# Fitting an antibody to a DUF6593 protein

How can an antibody cover greasy side chains while satisfying the charges and backbone groups among them? That is the problem at this site on a DUF6593 domain-containing protein from Suillineae. All structures and binding effects here come from modeling, with no experimental test.

Target: MLNTSREQPTTLHIYNFGSVFGNRKIIKGEDKTTTLYFMQNTRSSMHWTFDLHADGSDGPLLCRAQSSYNGPPLLDEVNHGPTILSMTGIRYPVKMERKRGAFNGTVFFEGPDHKEYRWQTTARLFSAAMECLDAEDTLIATYRVTSMSVTKDGVLVVQPSGKFMLDLLVATSLAMRTPNN

Starting antibody Fv: VH: QVHLVQSGSELKKPGASVKVSCKASGYSFKNNPIKWVRQAPGQGLEWMGWIDAYDGSPAYAQGFTGRFVFSLDTSVDTAFLEISSLKTEDTGIYYCATKPAPRPYGSPPFGLITEVWGRGTLVTVSS VL: QSVLTQPPSASGTPGQSVNISCSGSSSNIGLDNVYWYQQLPGTAPKLLIYRNSQRPSGVPDRFSGSKSDTSASLAISGLRSEDEADYYCATFDFDLDANLFGGGTKLTVL

In silico complex, binder last:
């Protein structure tokens, strides 16, 4: 069934690029030509960050993401602390964190509507994929990793219900694709 | 409304310094980098670099890594270009520009984009 | 010497169409968005086209942009005398890690 443009999913194509493979990503629209976002990893001595810009590196900053590792070895176990997102338009840091009792690398975050969402790996045997769900198990977005490609990382599809936080879904999906998660 | 208001023309002698200001209004200064562009008389446009308005980190194009310094004063939403040890070949118009497309959170990235330029600051360096 | 190559001049008569080319490479136009700027005499540049083919508010639809492979084109239909200006393409180059302007094209409307 064909929907109006308000009711169509948003499809984004994610490409790896740069001199250090995976340090830069170009996120293109459905036409696979128009660049809509640019991501650049940065690195400090003991942790990582990335910046997400609209369009290109000189575009508006949409997100600064960073790991919560900092300084000397952790006093507790080596535990991946939350990834912290400073999102344009959200007045508080968005924390991406695991919860006790969740399995398979499920990571939770709060949307700008103050509702809980989660990224989780799908149970499909032969494809690397993630789904973002709300607390009522409604599908919000999918990220499918592109097999057999070093230049294309994957495809992010955002359902109409997720469009109100599209930038956050882009940022959180990219955070899920970092080695620390 | 979004505006970039640049400081007035400067007439300098070789060896002096100049500081061009670019005052922003009508948008979220911290979220939008400020770009600097030079245009020598009768010549094309030349990217000088940009400064991250969030943390003040500059990035300079090749050829602009010496006597040129970008800086900010975030208390008054103003970017600065300082040129030291002026040479006659520094004569030209210096523009600041930004893409102030602050969108309501959750707006699709397909929305209208604007780019705003200052009117330019003429710097003349002559003996 | 500009990495993005434009013809130094172009011309047309009122009512005609003209195309201004911008040739780049797989490290710039082949990967990233192309922007076009119009600079009227004595004024600051004005964004004319962004995201390869999109027009900002206030830019008439007789201006259109496109790209294919490593080249881009600005098309101007229904030429008017006020279109007489310098036109620049711009993009980012991932090998040079730098923003680029083309050398510019002076459009004359005869």
């Amino acid at each position: 069934m064909l929907n109006t443009s308000r009711e169509q999913p948003t499809t984004l194509h994610i490409y790896n690029f740069g001199s250090v493979f995976g340090n830069r990503k170009i996120i293109k629209g459905e036409d696979k030509t128009t660049t809509l976002y640019f991501m650049q990893n940065t690195r400090s001595s003991m942790h990582w960050t990335f910046d997400l810009h609209a369009d290109g590196s000189d575009g508006p900053l949409l997100c600064r993401a960073q790991s919560s590792y900092n300084g000397p070895p952790l006093l507790d176990e080596v535990n991946h602390g939350p990834t912290i997102l400073s999102m344009t338009g959200i007045r508080y840091p968005v924390k991406m964190e695991r919860k006790r009792g969740a399995f398979n690398g499920t990571v939770f975050f709060e949307g700008p509507d103050h509702k809980e969402y989660r990224w989780q790996t799908t149970a499909r045997l032969f494809s690397a994929a993630m789904e973002c769900l709300d607390a009522e198990d409604t599908l919000i977005a999918t990220y499918r990793v592109t097999s057999m490609s070093v230049t294309k990382d994957g495809v992010l599809v955002v359902q109409p219900s997720g469009k109100f936080m599209l930038d956050l879904l882009v940022a959180t999906s990219l955070a899920m694709r970092t080695p620390n998660n | 409304q979004v505006h970039l208001v640049q400081s007035g023309s400067e007439l300098k002698k070789p060896g002096a310094s100049v500081k061009v200001s670019c005052k922003a209004s009508g948008y979220s200064f911290k979220n939008n980098p400020i770009k600097w562009v030079r245009q020598a008389p009768g010549q094309g446009l030349e990217w000088m670099g940009w400064i991250d308005a969030y943390d003040g980190s500059p990035a300079y194009a090749q050829g602009f890594t010496g006597r040129f310094v970008f800086s900010l004063d975030t208390s008054v939403d103003t970017a600065f270009l300082e040129i030291s040890s002026l040479k006659t070949e520094d004569t030209g118009i210096y523009y600041c520009a930004t893409k102030p497309a602050p969108r309501p959170y959750g707006s699709p990235p397909f929305g209208l984009i604007t780019e705003v330029w200052g009117r330019g600051t003429l710097v003349t360096v002559s003996s | 010497q500009s990495v993005l190559t434009q013809p130094p001049s172009a011309s047309g008569t009122p009512g005609q169409s003209v195309n201004i080319s911008c040739s780049g490479s797989s490290s710039n136009i082949g990967l990233d968005n192309v922007y076009w700027y119009q600079q009227l005499p004595g004024t600051a540049p004005k964004l004319l086209i962004y995201r390869n083919s999109q027009r900002p508010s206030g830019v008439p639809d007789r201006f259109s942009g496109s790209k294919s492979d490593t080249s881009a084109s600005l098309a101007i239909s229904g030429l008017r005398s006020e279109d007489e200006a310098d036109y620049y393409c711009a993009t980012f180059d991932f090998d040079l890690d730098a923003n680029l302007f083309g050398g510019g094209t002076k459009l004359t409307v005869l």

Antibody residues are marked HC (heavy chain) or LC (light chain) and numbered sequentially along each chain; unmarked residues are the target's. Each mutant is built from, and compared with, the incumbent, the best design so far.

## 1. HC Pro108 and HC Pro109

Problem: What do isoleucine in place of HC Pro108 and phenylalanine in place of HC Pro109 do in CDR-H3?

Solution: Predicted binding is essentially unchanged. HC Ile108 gains packing against Leu36, Tyr37 and Ala54. HC Phe109 keeps Leu36 and Leu166, trading Tyr37 for Thr10 and Leu12. The added bulk fits but brings no net benefit.

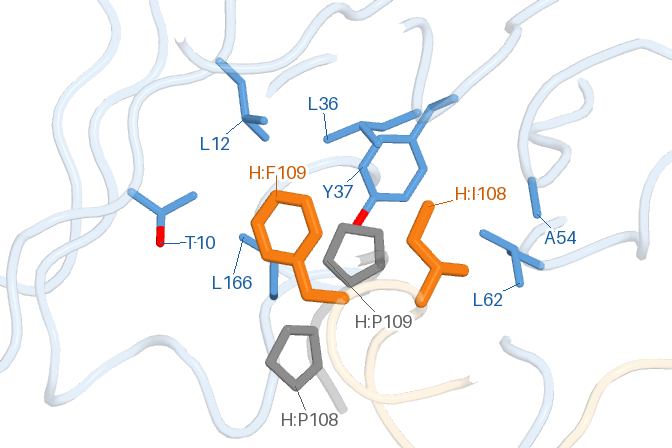
HC Ile108 and HC Phe109 near Leu36, Tyr37 and Leu166, with old side chains gray, new ones orange and target residues blue. Throughout, dashed lines are the polar contacts of just the one model drawn; the description keeps to bonds found in a majority of the models.

## 2. HC Pro33 and LC Asn33

Problem: What follows from glutamate in place of HC Pro33 and leucine in place of LC Asn33, both in CDR1 loops?

Solution: The mutant is a far poorer predicted binder, with no reliable placement. In the incumbent, HC Pro33 rests against Asp58 and Gly59, and LC Asn33 hydrogen-bonds to Thr35's backbone. Glutamate may repel Asp58, and leucine's side chain cannot hydrogen-bond; either could be responsible.

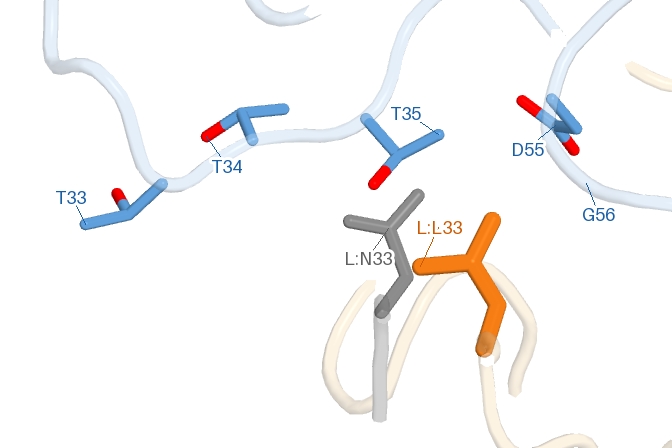
Leucine in place of LC Asn33, near Thr34 and Thr35.

## 3. HC Pro33 and HC Ile113

Problem: How about alanine in place of HC Pro33, with phenylalanine in place of HC Ile113 in CDR-H3?

Solution: The two designs tie in silico. Alanine gives up proline's packing, and phenylalanine, like isoleucine, only grazes Asp55. The proline ring seems dispensable.

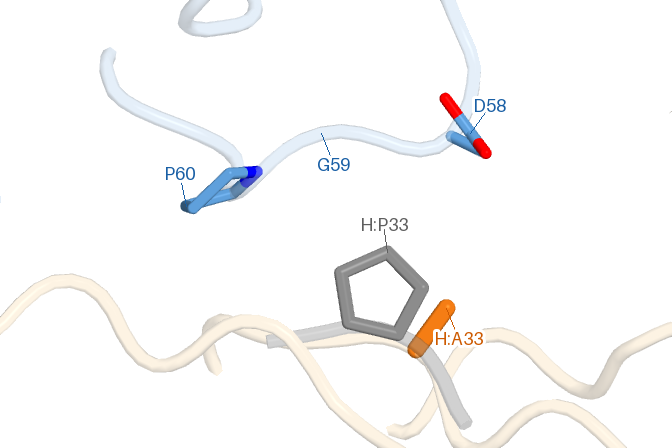
Alanine in place of HC Pro33, near Asp58 and Gly59.

## 4. HC Lys99 and LC Asn33

Problem: What comes of phenylalanine in place of HC Lys99 in CDR-H3, plus serine in place of LC Asn33?

Solution: This mutant badly underperforms in silico, and its position on the target is uncertain. It removes a lysine lying against Pro60 and the amide bonded to Thr35. Both large setbacks alter LC Asn33, making it a suspect, though neither isolates it.

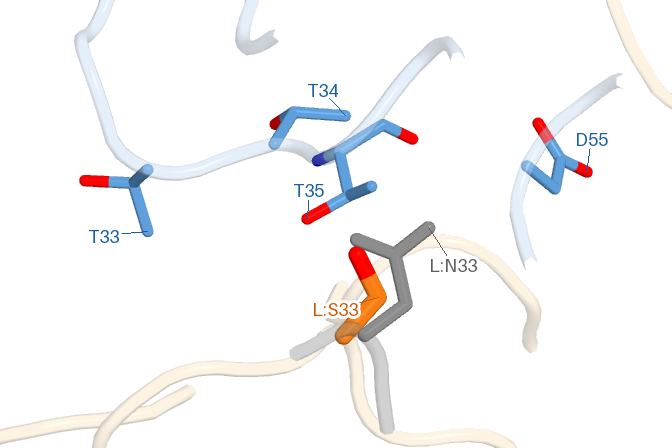
Serine in place of LC Asn33 near Thr35, with the mutant laid onto the incumbent's pose.

## 5. LC Phe92 and LC Phe94

Problem: How does CDR-L3 respond to tryptophan in place of LC Phe92 and tyrosine in place of LC Phe94?

Solution: The mutant is a better predicted binder and becomes the incumbent. Tryptophan packs against Ser57 and Asp58, where phenylalanine only brushed Ser57. Tyrosine keeps Phe17, Ile26 and Phe38 and adds a hydrogen bond to Ser57's backbone, while its own backbone bonds to Arg24. Together they apparently outweigh a lost salt bridge between HC Lys35 and Asp58.

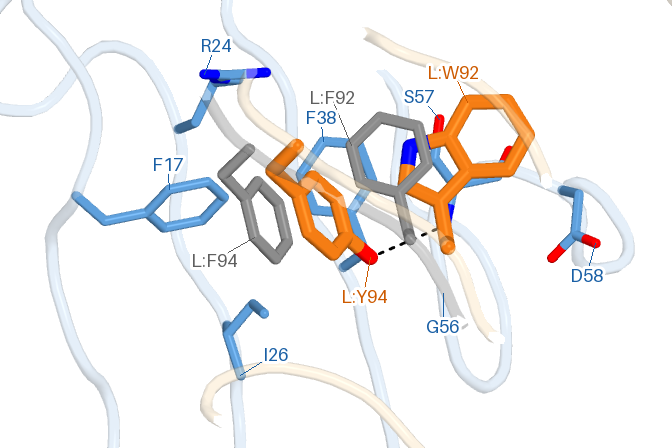
LC Trp92 and LC Tyr94 near Phe17, Phe38, Ser57 and Asp58.

## 6. HC Pro108

Problem: What does alanine in place of HC Pro108 do?

Solution: It outperforms the incumbent in silico and replaces it. Proline had no stable contact; alanine touches Leu62, and its backbone hydrogen-bonds to Asp167. Freeing a backbone NH, which proline lacks, may explain this. Isoleucine also has that NH, so either small size matters too or the accompanying substitution in mutant 1 masked a gain.

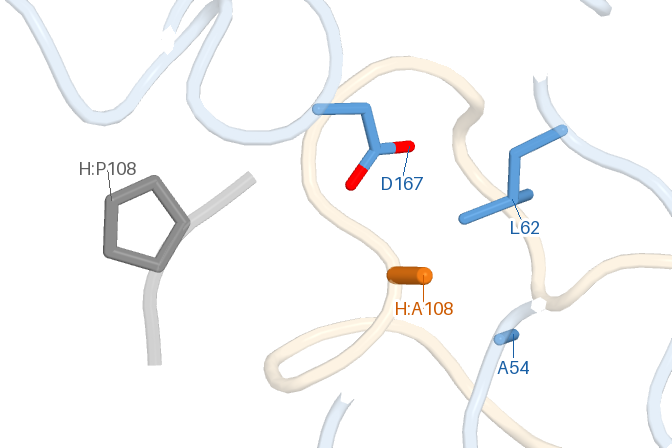
Alanine in place of HC Pro108 near Leu62 and Asp167, with the old binder laid onto the new pose.

## 7. LC Asp32

Problem: What happens with threonine in place of LC Asp32 in CDR-L1?

Solution: Predicted binding holds level. Threonine hydrogen-bonds to Thr35, which aspartate only skimmed, but LC Leu31 loses its backbone bond to that residue. The changes may cancel.

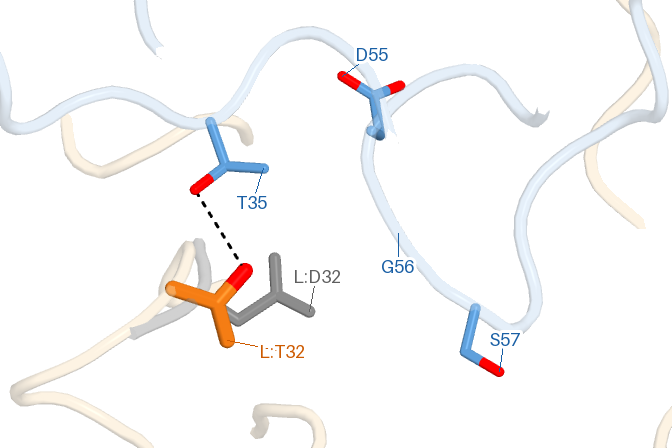
Threonine in place of LC Asp32, near Thr35.

## 8. LC Tyr94

Problem: What about phenylalanine back in place of LC Tyr94?

Solution: The result is an in silico draw. The Ser57 contacts vanish, but the ring still covers Phe17, Ile26 and Phe38, so the hydroxyl looks optional.

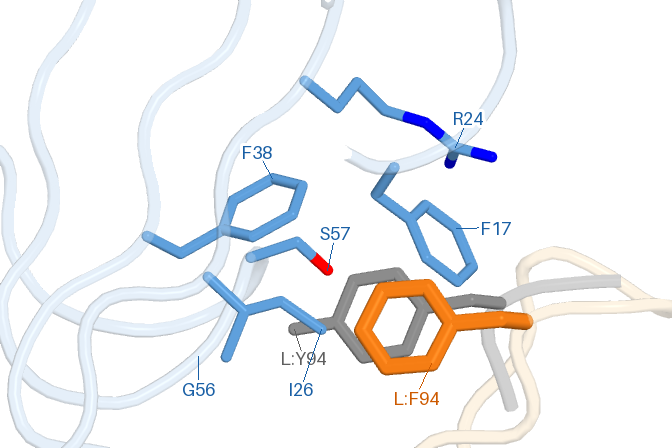
Phenylalanine in place of LC Tyr94, near Phe17, Ile26 and Phe38.

## 9. LC Tyr94

Problem: And tryptophan in place of LC Tyr94?

Solution: The prediction scarcely moves. Tryptophan also loses Ser57 and covers the same hydrophobic trio, which seems to accept a larger ring without rewarding it.

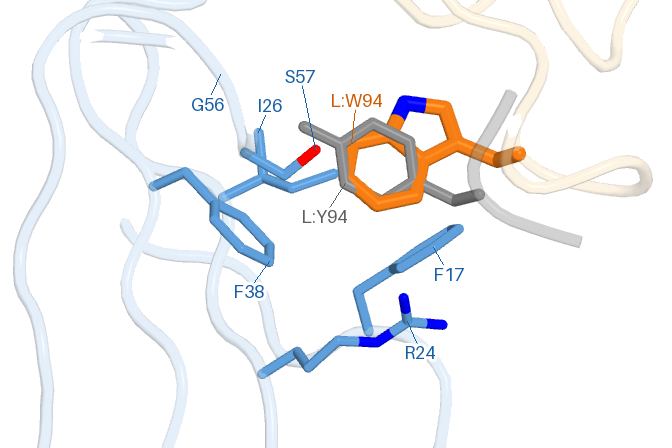
Tryptophan in place of LC Tyr94, near Phe17, Ile26 and Phe38.

## 10. LC Leu31

Problem: How does phenylalanine in place of LC Leu31 in CDR-L1 fare?

Solution: It matches the incumbent in silico. The ring keeps Ile26 and adds Phe17, while the backbone bond moves from Thr35 to Lys28. HC Trp50 loses its packing against Ser57 and Asp58, perhaps offsetting the gain.

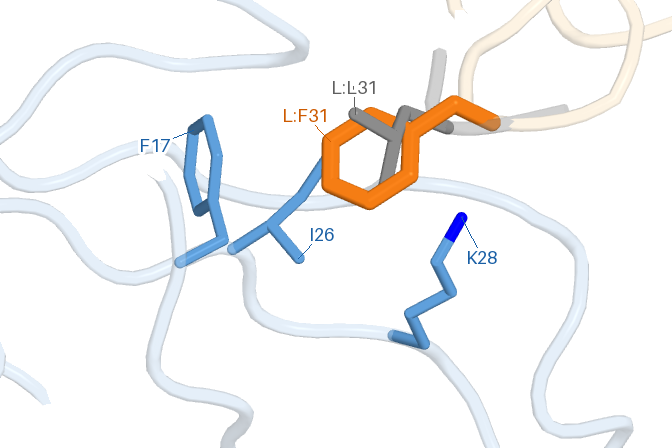
Phenylalanine in place of LC Leu31, near Phe17, Ile26 and Lys28.

## 11. HC Ile113 and LC Tyr94

Problem: What results from histidine in place of HC Ile113 and leucine in place of LC Tyr94?

Solution: The pair makes a poorer predicted binder. Histidine stays peripheral, near Asp55. Leucine keeps Phe17 and Ile26 but loses Ser57 and Phe38. All three aromatics reach Phe38, so that loss is a plausible cause, though histidine may contribute.

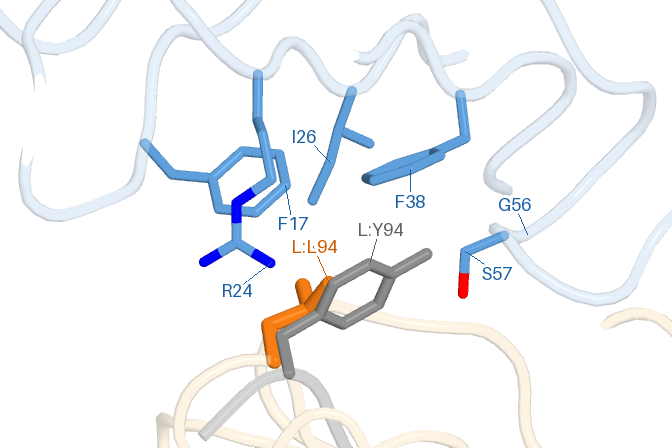
Leucine in place of LC Tyr94, with Phe17, Ile26 and Phe38.

## 12. HC Asn31 and HC Tyr54

Problem: What do valine in place of HC Asn31 (CDR-H1) and glutamate in place of HC Tyr54 (CDR-H2) do?

Solution: Expected binding stays about the same. Valine turns a glancing contact with Leu61 into a backbone hydrogen bond. Glutamate lies against Arg64 as tyrosine did, forming no salt bridge despite its complementary charge.

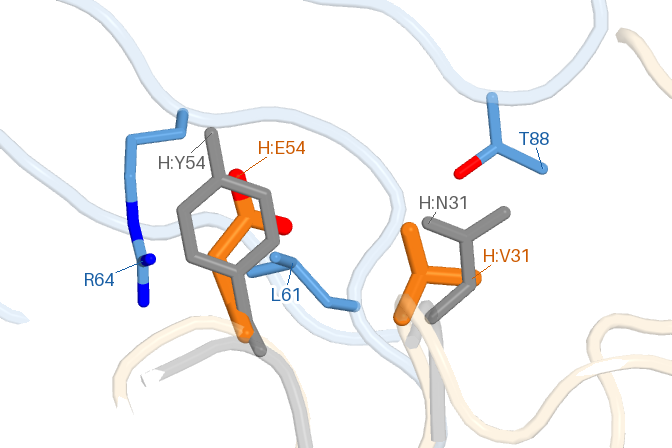
HC Val31 and HC Glu54 near Leu61 and Arg64.

## 13. LC Trp92

Problem: What about arginine in place of LC Trp92?

Solution: Neither design leads in silico. Arginine swaps packing against Ser57 and Asp58 for a hydrogen bond to Ser57, and the HC Lys35 salt bridge to Asp58 returns. Polar contacts can apparently stand in for the ring.

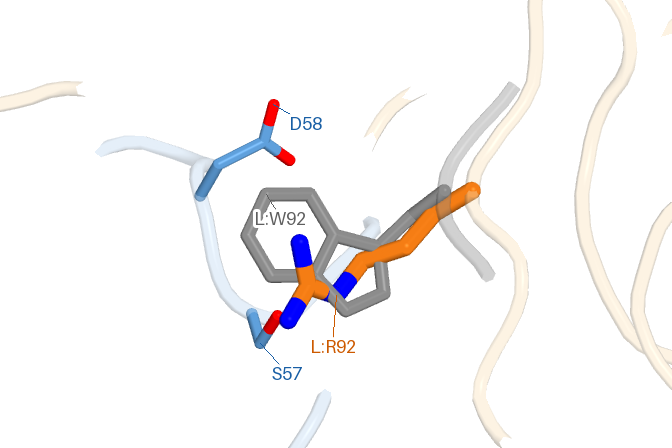
Arginine in place of LC Trp92, near Ser57 and Asp58.

## 14. HC Lys99

Problem: What happens with methionine in place of HC Lys99?

Solution: The mutant underperforms in silico. Lysine only brushes Asp58 and Pro60, and methionine Asp55 and Pro60, so direct contacts explain little. Positive charge near these aspartates may matter, which would also fit mutant 4.

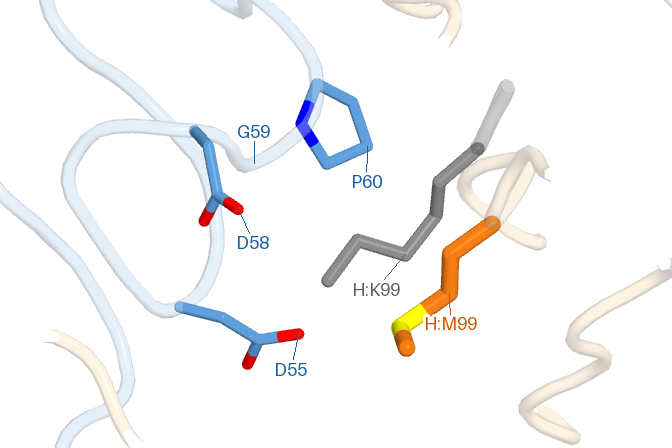
Methionine in place of HC Lys99, near Asp55, Asp58 and Pro60.

## 15. HC Gly106

Problem: How does CDR-H3 respond to glutamate in place of HC Gly106?

Solution: It becomes part of a poorer predicted binder. Glycine's backbone bonds to Leu166 and Asp167 disappear, leaving glutamate grazing Phe164 and Asp167. Crowding or charge repulsion may push the loop away.

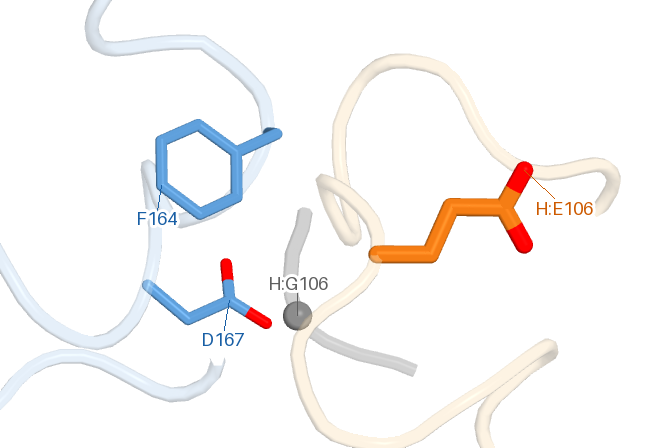
Glutamate in place of HC Gly106, near Phe164 and Asp167.

## What this target wants

The best design is mutant 6, carrying LC Trp92, LC Tyr94 and HC Ala108. It is a far better predicted binder than the start, with a confidently modeled interface.

Final sequence: VH: QVHLVQSGSELKKPGASVKVSCKASGYSFKNNPIKWVRQAPGQGLEWMGWIDAYDGSPAYAQGFTGRFVFSLDTSVDTAFLEISSLKTEDTGIYYCATKPAPRPYGSAPFGLITEVWGRGTLVTVSS VL: QSVLTQPPSASGTPGQSVNISCSGSSSNIGLDNVYWYQQLPGTAPKLLIYRNSQRPSGVPDRFSGSKSDTSASLAISGLRSEDEADYYCATWDYDLDANLFGGGTKLTVL

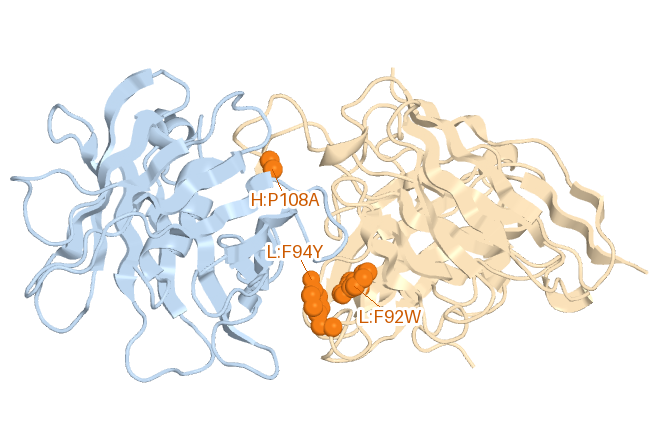
The final complex, with the target pale blue, the binder pale orange and substituted side chains as orange spheres.

The predictions favor small residues, HC Gly106 and HC Ala108, where the CDR-H3 backbone bonds to Leu166 and Asp167. Beside them, HC Pro109 and HC Phe110 cover a largely hydrophobic patch including Leu36, Tyr37 and Leu166. LC position 94 appears to need an aromatic over Phe17, Ile26 and Phe38, while LC position 92 accepts tryptophan or arginine near Ser57. Salt bridges, untested here, join HC Asp52 to Arg64, LC Arg51 to Asp55 and LC Asp97 to Arg24.

The predictions also favor keeping HC Lys99's charge and, less certainly, LC Asn33's amide. They argue against glutamate at HC position 106 and possibly HC position 33, both near target aspartates, and against assuming that extra hydrophobic bulk will help.